Designing a minibinder against a START-like domain-containing protein from Bacteroidales

Target sequence: MTKEKFHIEYDMRNTPVAMLWSYISTAYGLKEWFADNARQTGKEVVLDWNGVEQTVQIVAIRTDKFVRYHWAEENDKSYFELRISQSELTDGTMLTVTDFAEPDDVEEAKDLWNYQIETLQRILGCV

Starting binder sequence: NSDDDGGDSTPEDAARKEELLAEARRLLPASELAKLYRFRPAKKPKGAVKLIRRFIEKYRRRQ

A model of the two together, with the target as the first chain:
């Protein structure tokens, strides 16, 4: 099946880059907003939703800039990426999500990202 | 707890969601069930019935 690539940009307000980085690049951070639980061994992070484990592999990472995860169960080159940048308008912190989904799932995937990032924003005080 | 936050769902949709999740667990292989759970269907404020049904139907078409 052919997946569609999409991007979503989020305003993280005055969140310090290092703080945002710790939440997007570590199992300890991811379990607070992205998954119900998470644990990491090397470049693999085992994520849990509803008691069902799934593994992502870190396939690219640059401290304080971005981390790219591949679902280990997928037989393609798809990934999701969490990228930190500075807003040219506000000098505030921006988070860009890149993800892939089958065309029929793209809107649900965007809704899920909005929900999960809203949780992250509440944790970080960005609201 | 978010159990009470299903307020956009009708009572009929809540009962149907539970039934469809049970059907999904019986029908879908572990890999497809895992993909469904990424969308957190149990916690979705709305649209869970449609999502679960879509996963089941996609799997059935591939059989």
């Amino acid at each position: 099946m052919t997946k569609e690539k999409f991007h979503i940009e989020y305003d993280m307000r005055n969140t310090p880059v290092a703080m945002l980085w710790s939440y997007i690049s570590t199992a300890y951070g991811l379990k607070e907003w992205f998954a119900d639980n998470a644990r990491q061994t090397g470049k693999e992070v085992v994520l849990d939703w509803n008691g069902v484990e799934q593994t992502v592999q870190i396939v690219a990472i640059r401290t304080d800039k971005f981390v790219r995860y591949h679902w280990a169960e997928e037989n393609d080159k798809s990934y999701f990426e969490l990228r930190i940048s500075q807003s040219e308008l506000t000098d505030g912190t921006m988070l860009t999500v890149t993800d892939f989904a089958e065309p029929d799932d793209v809107e649900e995937a965007k809704d899920l990202w909005n929900y999960q990032i809203e949780t992250l924003q509440r944790i970080l005080g960005c609201v | 707890n978010s159990d009470d936050d299903g307020g956009d769902s009708t009572p009929e949709d809540a009962a149907r969601k539970e039934e469809l999740l049970a059907e999904a667990r019986r029908l879908l292989p572990a890999s497809e069930l895992a993909k469904l759970y990424r969308f957190r269907p149990a916690k979705k404020p709305k649209g869970a019935v449609k999502l679960i049904r879509r996963f089941i139907e996609k799997y059935r078409r591939r059989q």

All structures and changes in binding described here were predicted by computation, and none was confirmed by measurement.

1. The first candidate carried Ala42→His, at a binder loop position with no lasting target contact. The change greatly increased predicted affinity, and the candidate became the running best. His42 made no lasting contact either, but binder Arg38 gained contact with target Phe34 and a hydrogen bond to target Gln116, so the benefit may have been indirect.

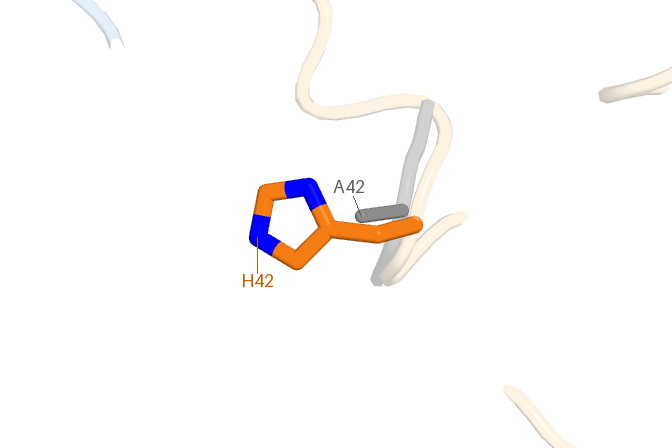
Ala42→His is overlaid on the new pose, with the old side chain gray, the new one orange and no target residue (blue in the close-ups) near enough to draw. In every panel, a dashed line is a polar contact in that particular model; the text goes by what most predictions agree on, which may be fewer bonds.

2. Next came Tyr37→Gln + Arg62→His. Tyr37, in helix 2, lay against target Trp49, Asn50 and Val52, while Arg62, in helix 3, formed a salt bridge with target Asp105. In predicted binding, this was a step backward and was dropped. Gln37 lost Asn50 and His62 left the interface, losses that apparently outweighed new contacts elsewhere.

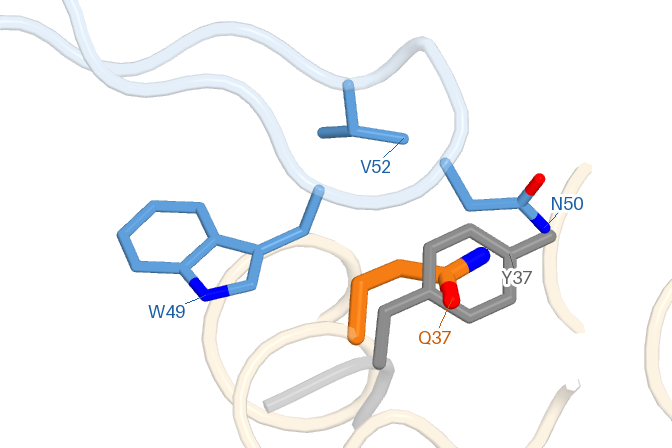
Tyr37→Gln is shown with target Trp49, Asn50 and Val52.

3. Arg38→Lys + Phe39→Leu altered neighbors in helix 2. Arg38 touched target Phe34, Trp49, Leu112 and Gln116; Phe39 touched target Glu108, Asp111 and Leu112. The modelled hold on the target was much weaker. Lys38 reached target Trp71 but lost Phe34, Leu112 and the Gln116 hydrogen bond, while Leu39 touched only target Leu112 and Tyr115. Losing either flat group, guanidinium or phenyl, could have spoiled the fit.

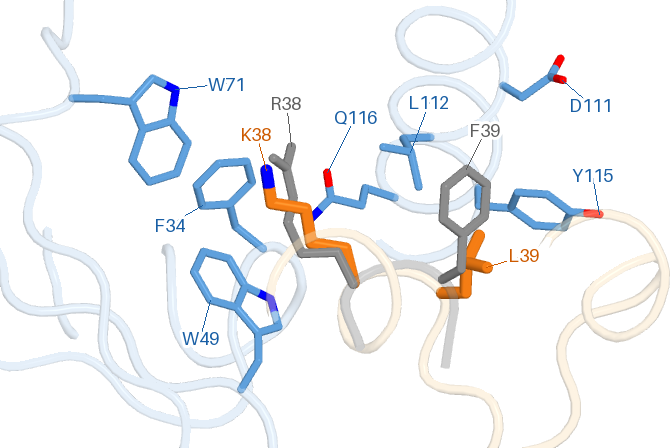
Arg38→Lys + Phe39→Leu is shown with target Phe34, Trp49, Trp71, Asp111, Leu112, Tyr115 and Gln116.

4. Phe39→Tyr added a hydroxyl to the ring lying against target Glu108, Asp111 and Leu112. It made predicted binding weaker and was not kept. Tyr39 retained only Leu112, suggesting that this pose did not readily accommodate the hydroxyl.

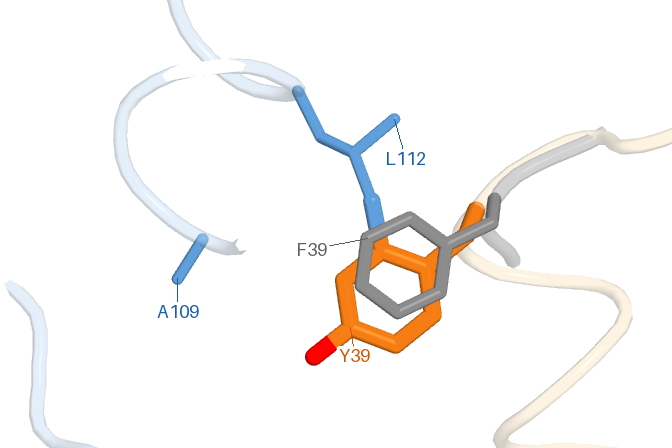
Phe39→Tyr is overlaid on the new pose with target Ala109 and Leu112.

5. In Ala34→Phe + Phe55→Lys, the alanine of helix 2 had rested against target Trp49 and Gln54, and the phenylalanine of helix 3 against target Glu108. Together the changes sharply decreased predicted affinity. Yet the binder's new Phe34 added target Val52 and Trp71, and Lys55 formed a salt bridge with Glu108. Binder Phe39 lost Glu108, so the extra bulk at 34 may have displaced helix 2.

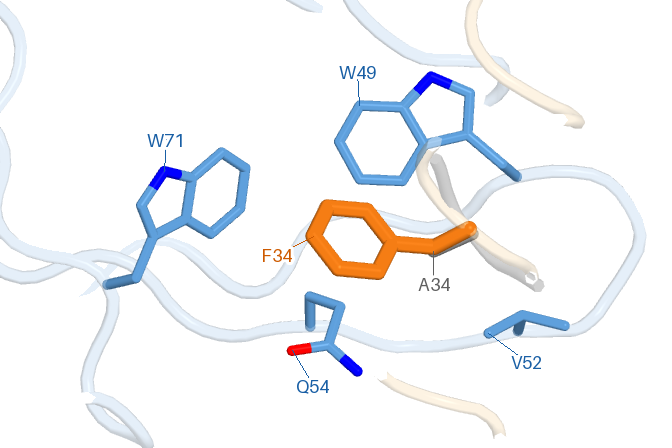
Ala34→Phe is shown with target Trp49, Val52, Gln54 and Trp71.

6. Arg25→Gln + Leu33→Met replaced a helix 1 residue without lasting target contact and a helix 2 residue touching target Val52. The pair was predicted to be a long step backward. Neither new side chain engaged the target, and the binder moved, its Arg38 trading target Phe34, Leu112 and Gln116 for a hydrogen bond to target Gln54. That rearrangement was a plausible cause.

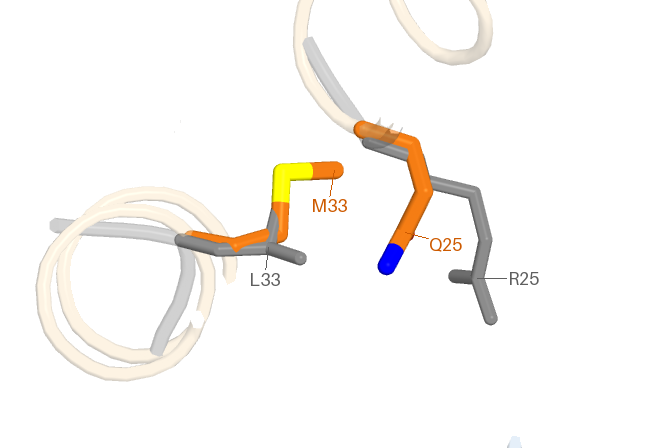
Arg25→Gln + Leu33→Met is overlaid on the new pose, with no target residue near enough to draw.

7. Ala30→Ile + Arg38→Leu made helix 2 more hydrophobic. Ala30 only grazed target Val52 and Gln54, whereas Arg38 touched target Phe34, Trp49, Leu112 and Gln116. The binder's computed hold was far weaker, and it could not be placed reliably. Leucine lacks arginine's reach and hydrogen bonding, a likely problem, although Ile30 may have contributed.

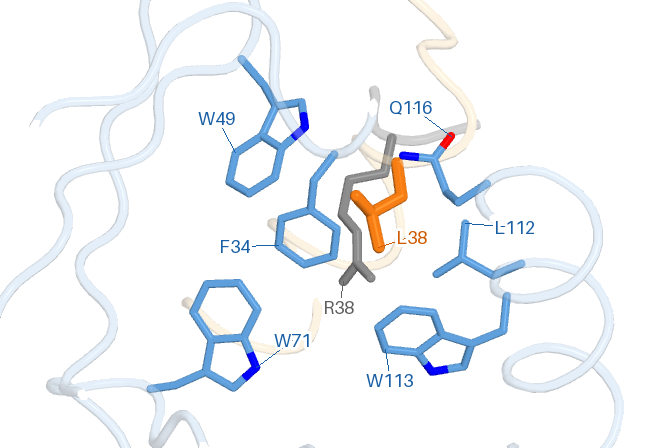
Arg38→Leu is shown with target Phe34, Trp49, Trp71, Leu112, Trp113 and Gln116.

8. Ala30→Arg + Pro41→Ser changed the same lightly touching alanine and a helix 2 proline with no lasting target contact. The pair made predicted binding stronger and was carried into the running best. Arg30 hydrogen-bonded to the backbone of target Glu53, while Ser41 made no lasting contact. Either the new bond or relief of proline's backbone constraint could have helped.

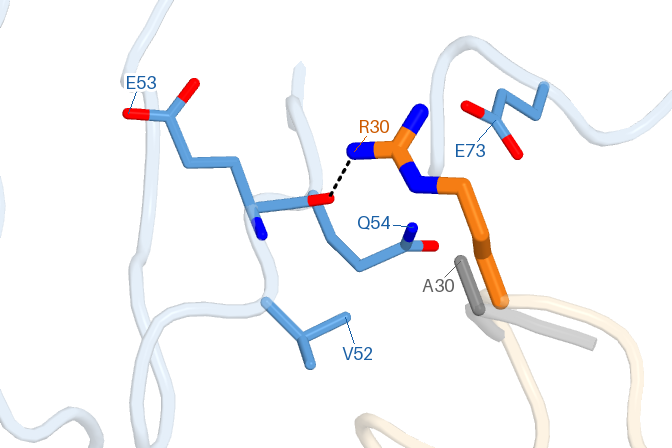
Ala30→Arg is shown with target Val52, Glu53, Gln54 and Glu73.

9. Ser31→Pro + Phe39→Tyr followed, with Ser31 in helix 2 brushing target Gln54 and Phe39 touching target Glu108 and Leu112. The changes greatly decreased predicted affinity. Pro31 settled against Gln54 and Tyr39 kept both partners, so the contacts did not explain the loss.

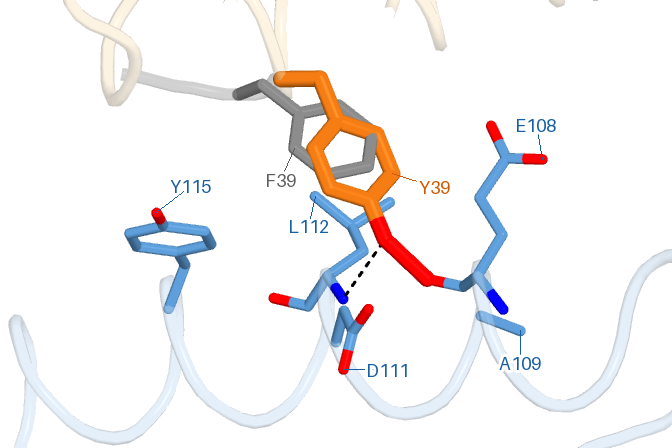
Phe39→Tyr is shown with target Glu108, Ala109, Asp111, Leu112 and Tyr115.

10. Phe39→Tyr + Phe55→Gln paired the change at 39, beside target Glu108 and Leu112, with replacement of a ring that now only skimmed Glu108. In predicted binding, this improved on the running best and replaced it. The binder repositioned, and Tyr39 added target Asp105 and Ala109. Gln55 hydrogen-bonded to Asp105, which also gained a salt bridge from binder Lys35. Since tyrosine alone had hurt earlier, its value probably depended on its surroundings, perhaps including a smaller, polar residue at 55.

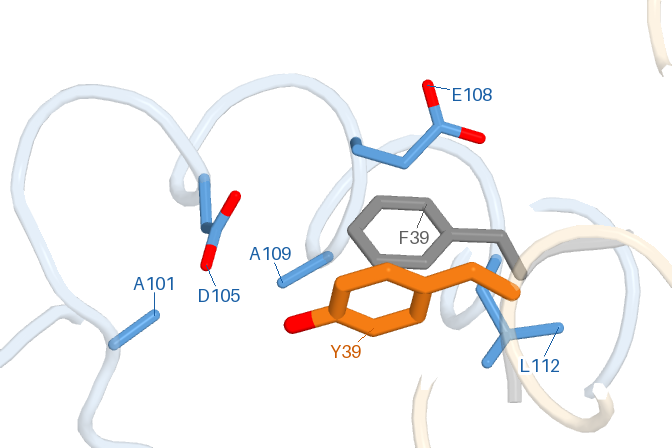
Phe39→Tyr is overlaid on the new pose with target Ala101, Asp105, Glu108, Ala109 and Leu112.

11. Arg40→Tyr + Leu51→Phe put rings where helix 2 touched target Asn50 and helix 3 touched target Glu108. This candidate's predicted hold was weaker, and it was set aside. Both rings kept those partners, but binder Lys35 and Gln55 lost their bonds to target Asp105, suggesting that added bulk disturbed the polar network.

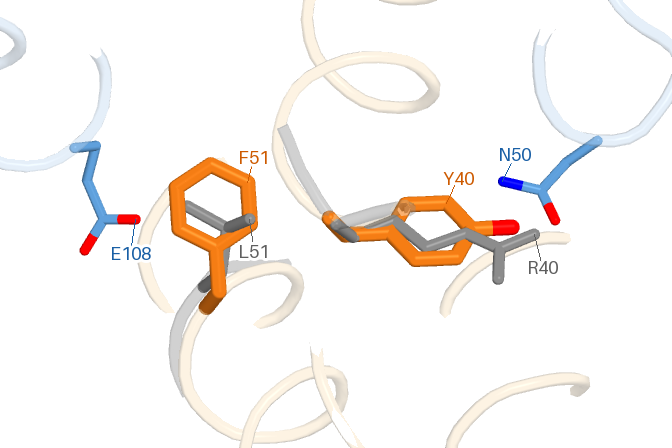
Arg40→Tyr + Leu51→Phe is shown with target Asn50 and Glu108.

12. Glu32→Arg + Arg40→Tyr reversed a helix 2 charge that had no lasting target partner and again replaced the arginine beside target Asn50. This made predicted binding stronger, and both changes joined the running best. Arg32 formed a salt bridge with target Glu102, binder Arg62 gained one with target Asp104, and Tyr40 kept Asn50. Positive charge likely suited this acidic patch, and the result pointed toward Phe51 as the previous candidate's difficulty, though neither was tested alone.

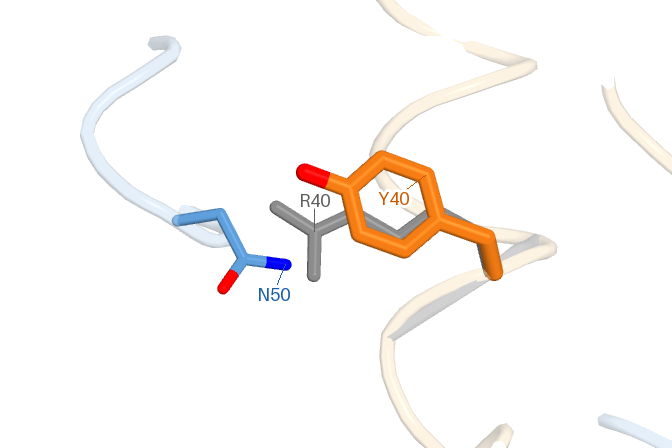
Arg40→Tyr is shown with target Asn50.

13. In Ala34→Tyr + Tyr39→His, Ala34 had sat against target Gln54 and hydrogen-bonded to it through its backbone, while Tyr39 had spanned target Asp105, Glu108, Ala109 and Leu112. The changes greatly decreased predicted affinity, leaving no trustworthy model of the complex. Crowding at 34 would fit the earlier phenylalanine result, but the smaller ring at 39 could also have mattered.

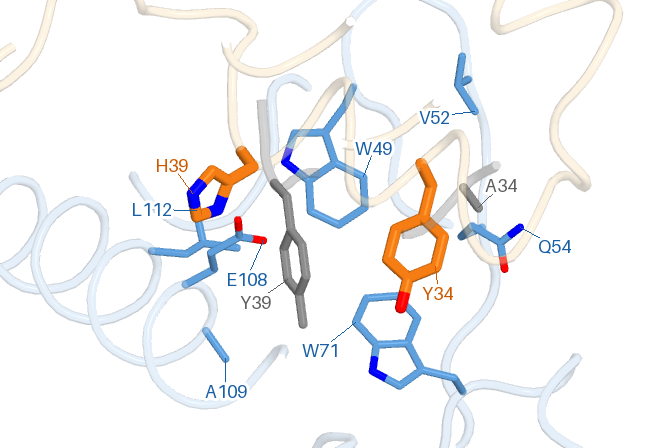
Ala34→Tyr + Tyr39→His is shown with target Trp49, Val52, Gln54, Trp71, Glu108, Ala109 and Leu112.

14. His42→Ile + Leu51→Lys changed the loop histidine, by now against target Leu112 and Tyr115, and the leucine beside target Glu108. In modelled binding, this fell far behind the running best. Ile42 added target Gln116, and Lys51 touched Glu108 without forming a salt bridge. The likely cost came as the binder moved: its Tyr39 lost target Asp105 and Ala109, and its Lys35 left Asp105 for the like charge of target Lys3.

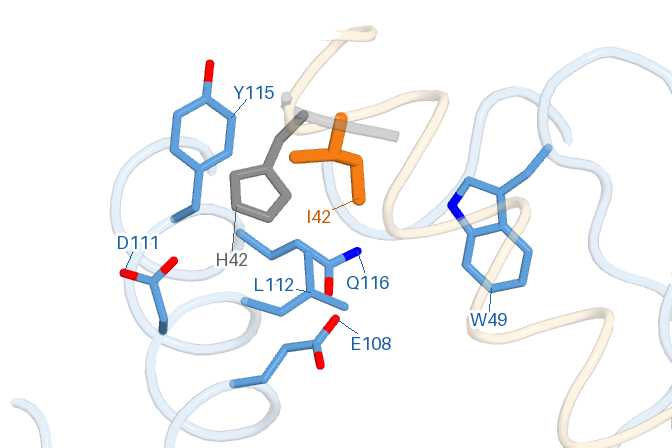
His42→Ile is shown with target Trp49, Glu108, Asp111, Leu112, Tyr115 and Gln116.

15. Lys43→Arg + Arg62→Glu involved a loop lysine paired with target Glu108 and an arginine that touched target Met1 and bridged target Glu102 and Asp104. The predicted hold was weaker. Arg43 switched to target Asp111, Glu62 faced Glu102, and binder Arg32 lost its bridge to that residue. Repulsion in the acidic patch was the simplest explanation.

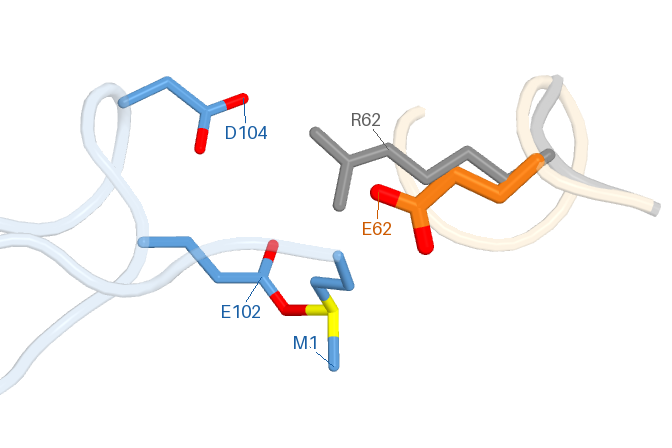
Arg62→Glu is shown with target Met1, Glu102 and Asp104.

16. Arg30→Gln + Tyr37→Glu replaced an arginine bonded to target Glu73 and the backbone of target Glu53, and a tyrosine against target Asn50 and Val52. The pair made predicted binding weaker and was dropped. Gln30 merely grazed Val52, while Glu37 kept Val52 and hydrogen-bonded to Asn50. Those bonds apparently could not make up for losing the arginine and the ring.

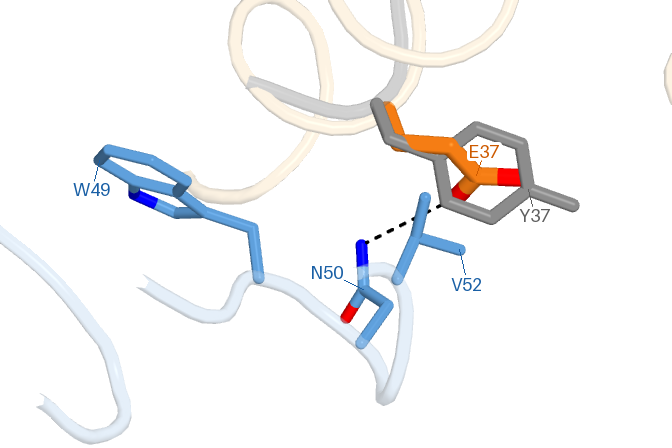
Tyr37→Glu is shown with target Trp49, Asn50 and Val52.

Candidate 12 was the best overall, with a confidently modelled interface and much stronger predicted binding than the start. It carried Ala30→Arg + Glu32→Arg + Phe39→Tyr + Arg40→Tyr + Pro41→Ser + Ala42→His + Phe55→Gln.

Final binder sequence: NSDDDGGDSTPEDAARKEELLAEARRLLPRSRLAKLYRYYSHKKPKGAVKLIRRQIEKYRRRQ

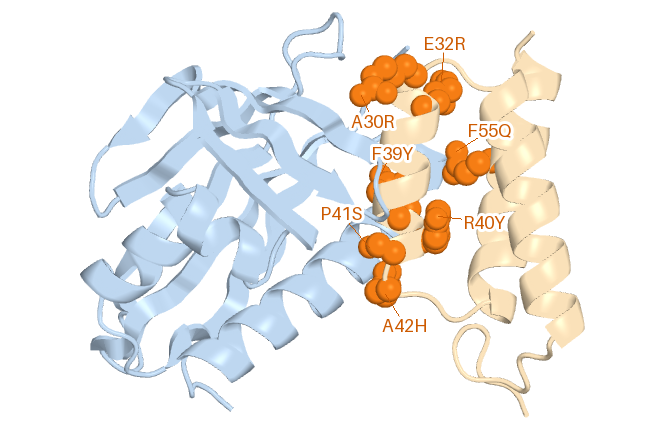
The final complex is shown with the target pale blue, the binder pale orange and side chains that differ from the start as orange spheres.

The predictions favored a binder that laid helix 2 across the target's aromatic and hydrophobic residues. Binder Arg38 lay against target Trp49, Trp71 and Leu112, with a small Ala34 against target Gln54, Tyr37 and Tyr40 beside target Asn50, and the loop's His42 against target Leu112 and Tyr115. Position 39 favored a six-membered ring, with tyrosine preferred only alongside Gln55.

Around this core, the predictions favored positive charges and hydrogen-bond donors. Binder Arg32, Lys35, Arg54, Gln55, Lys58 and Arg62 met target Glu102, Asp104 and Asp105, while binder Arg30 and Lys43 paired with target Glu73 and Glu108, respectively. They disfavored rings at binder position 34, an acid at 62, proline at 31 and replacement of Tyr37, Arg38 or Leu51, although all of these were tested only in pairs of changes.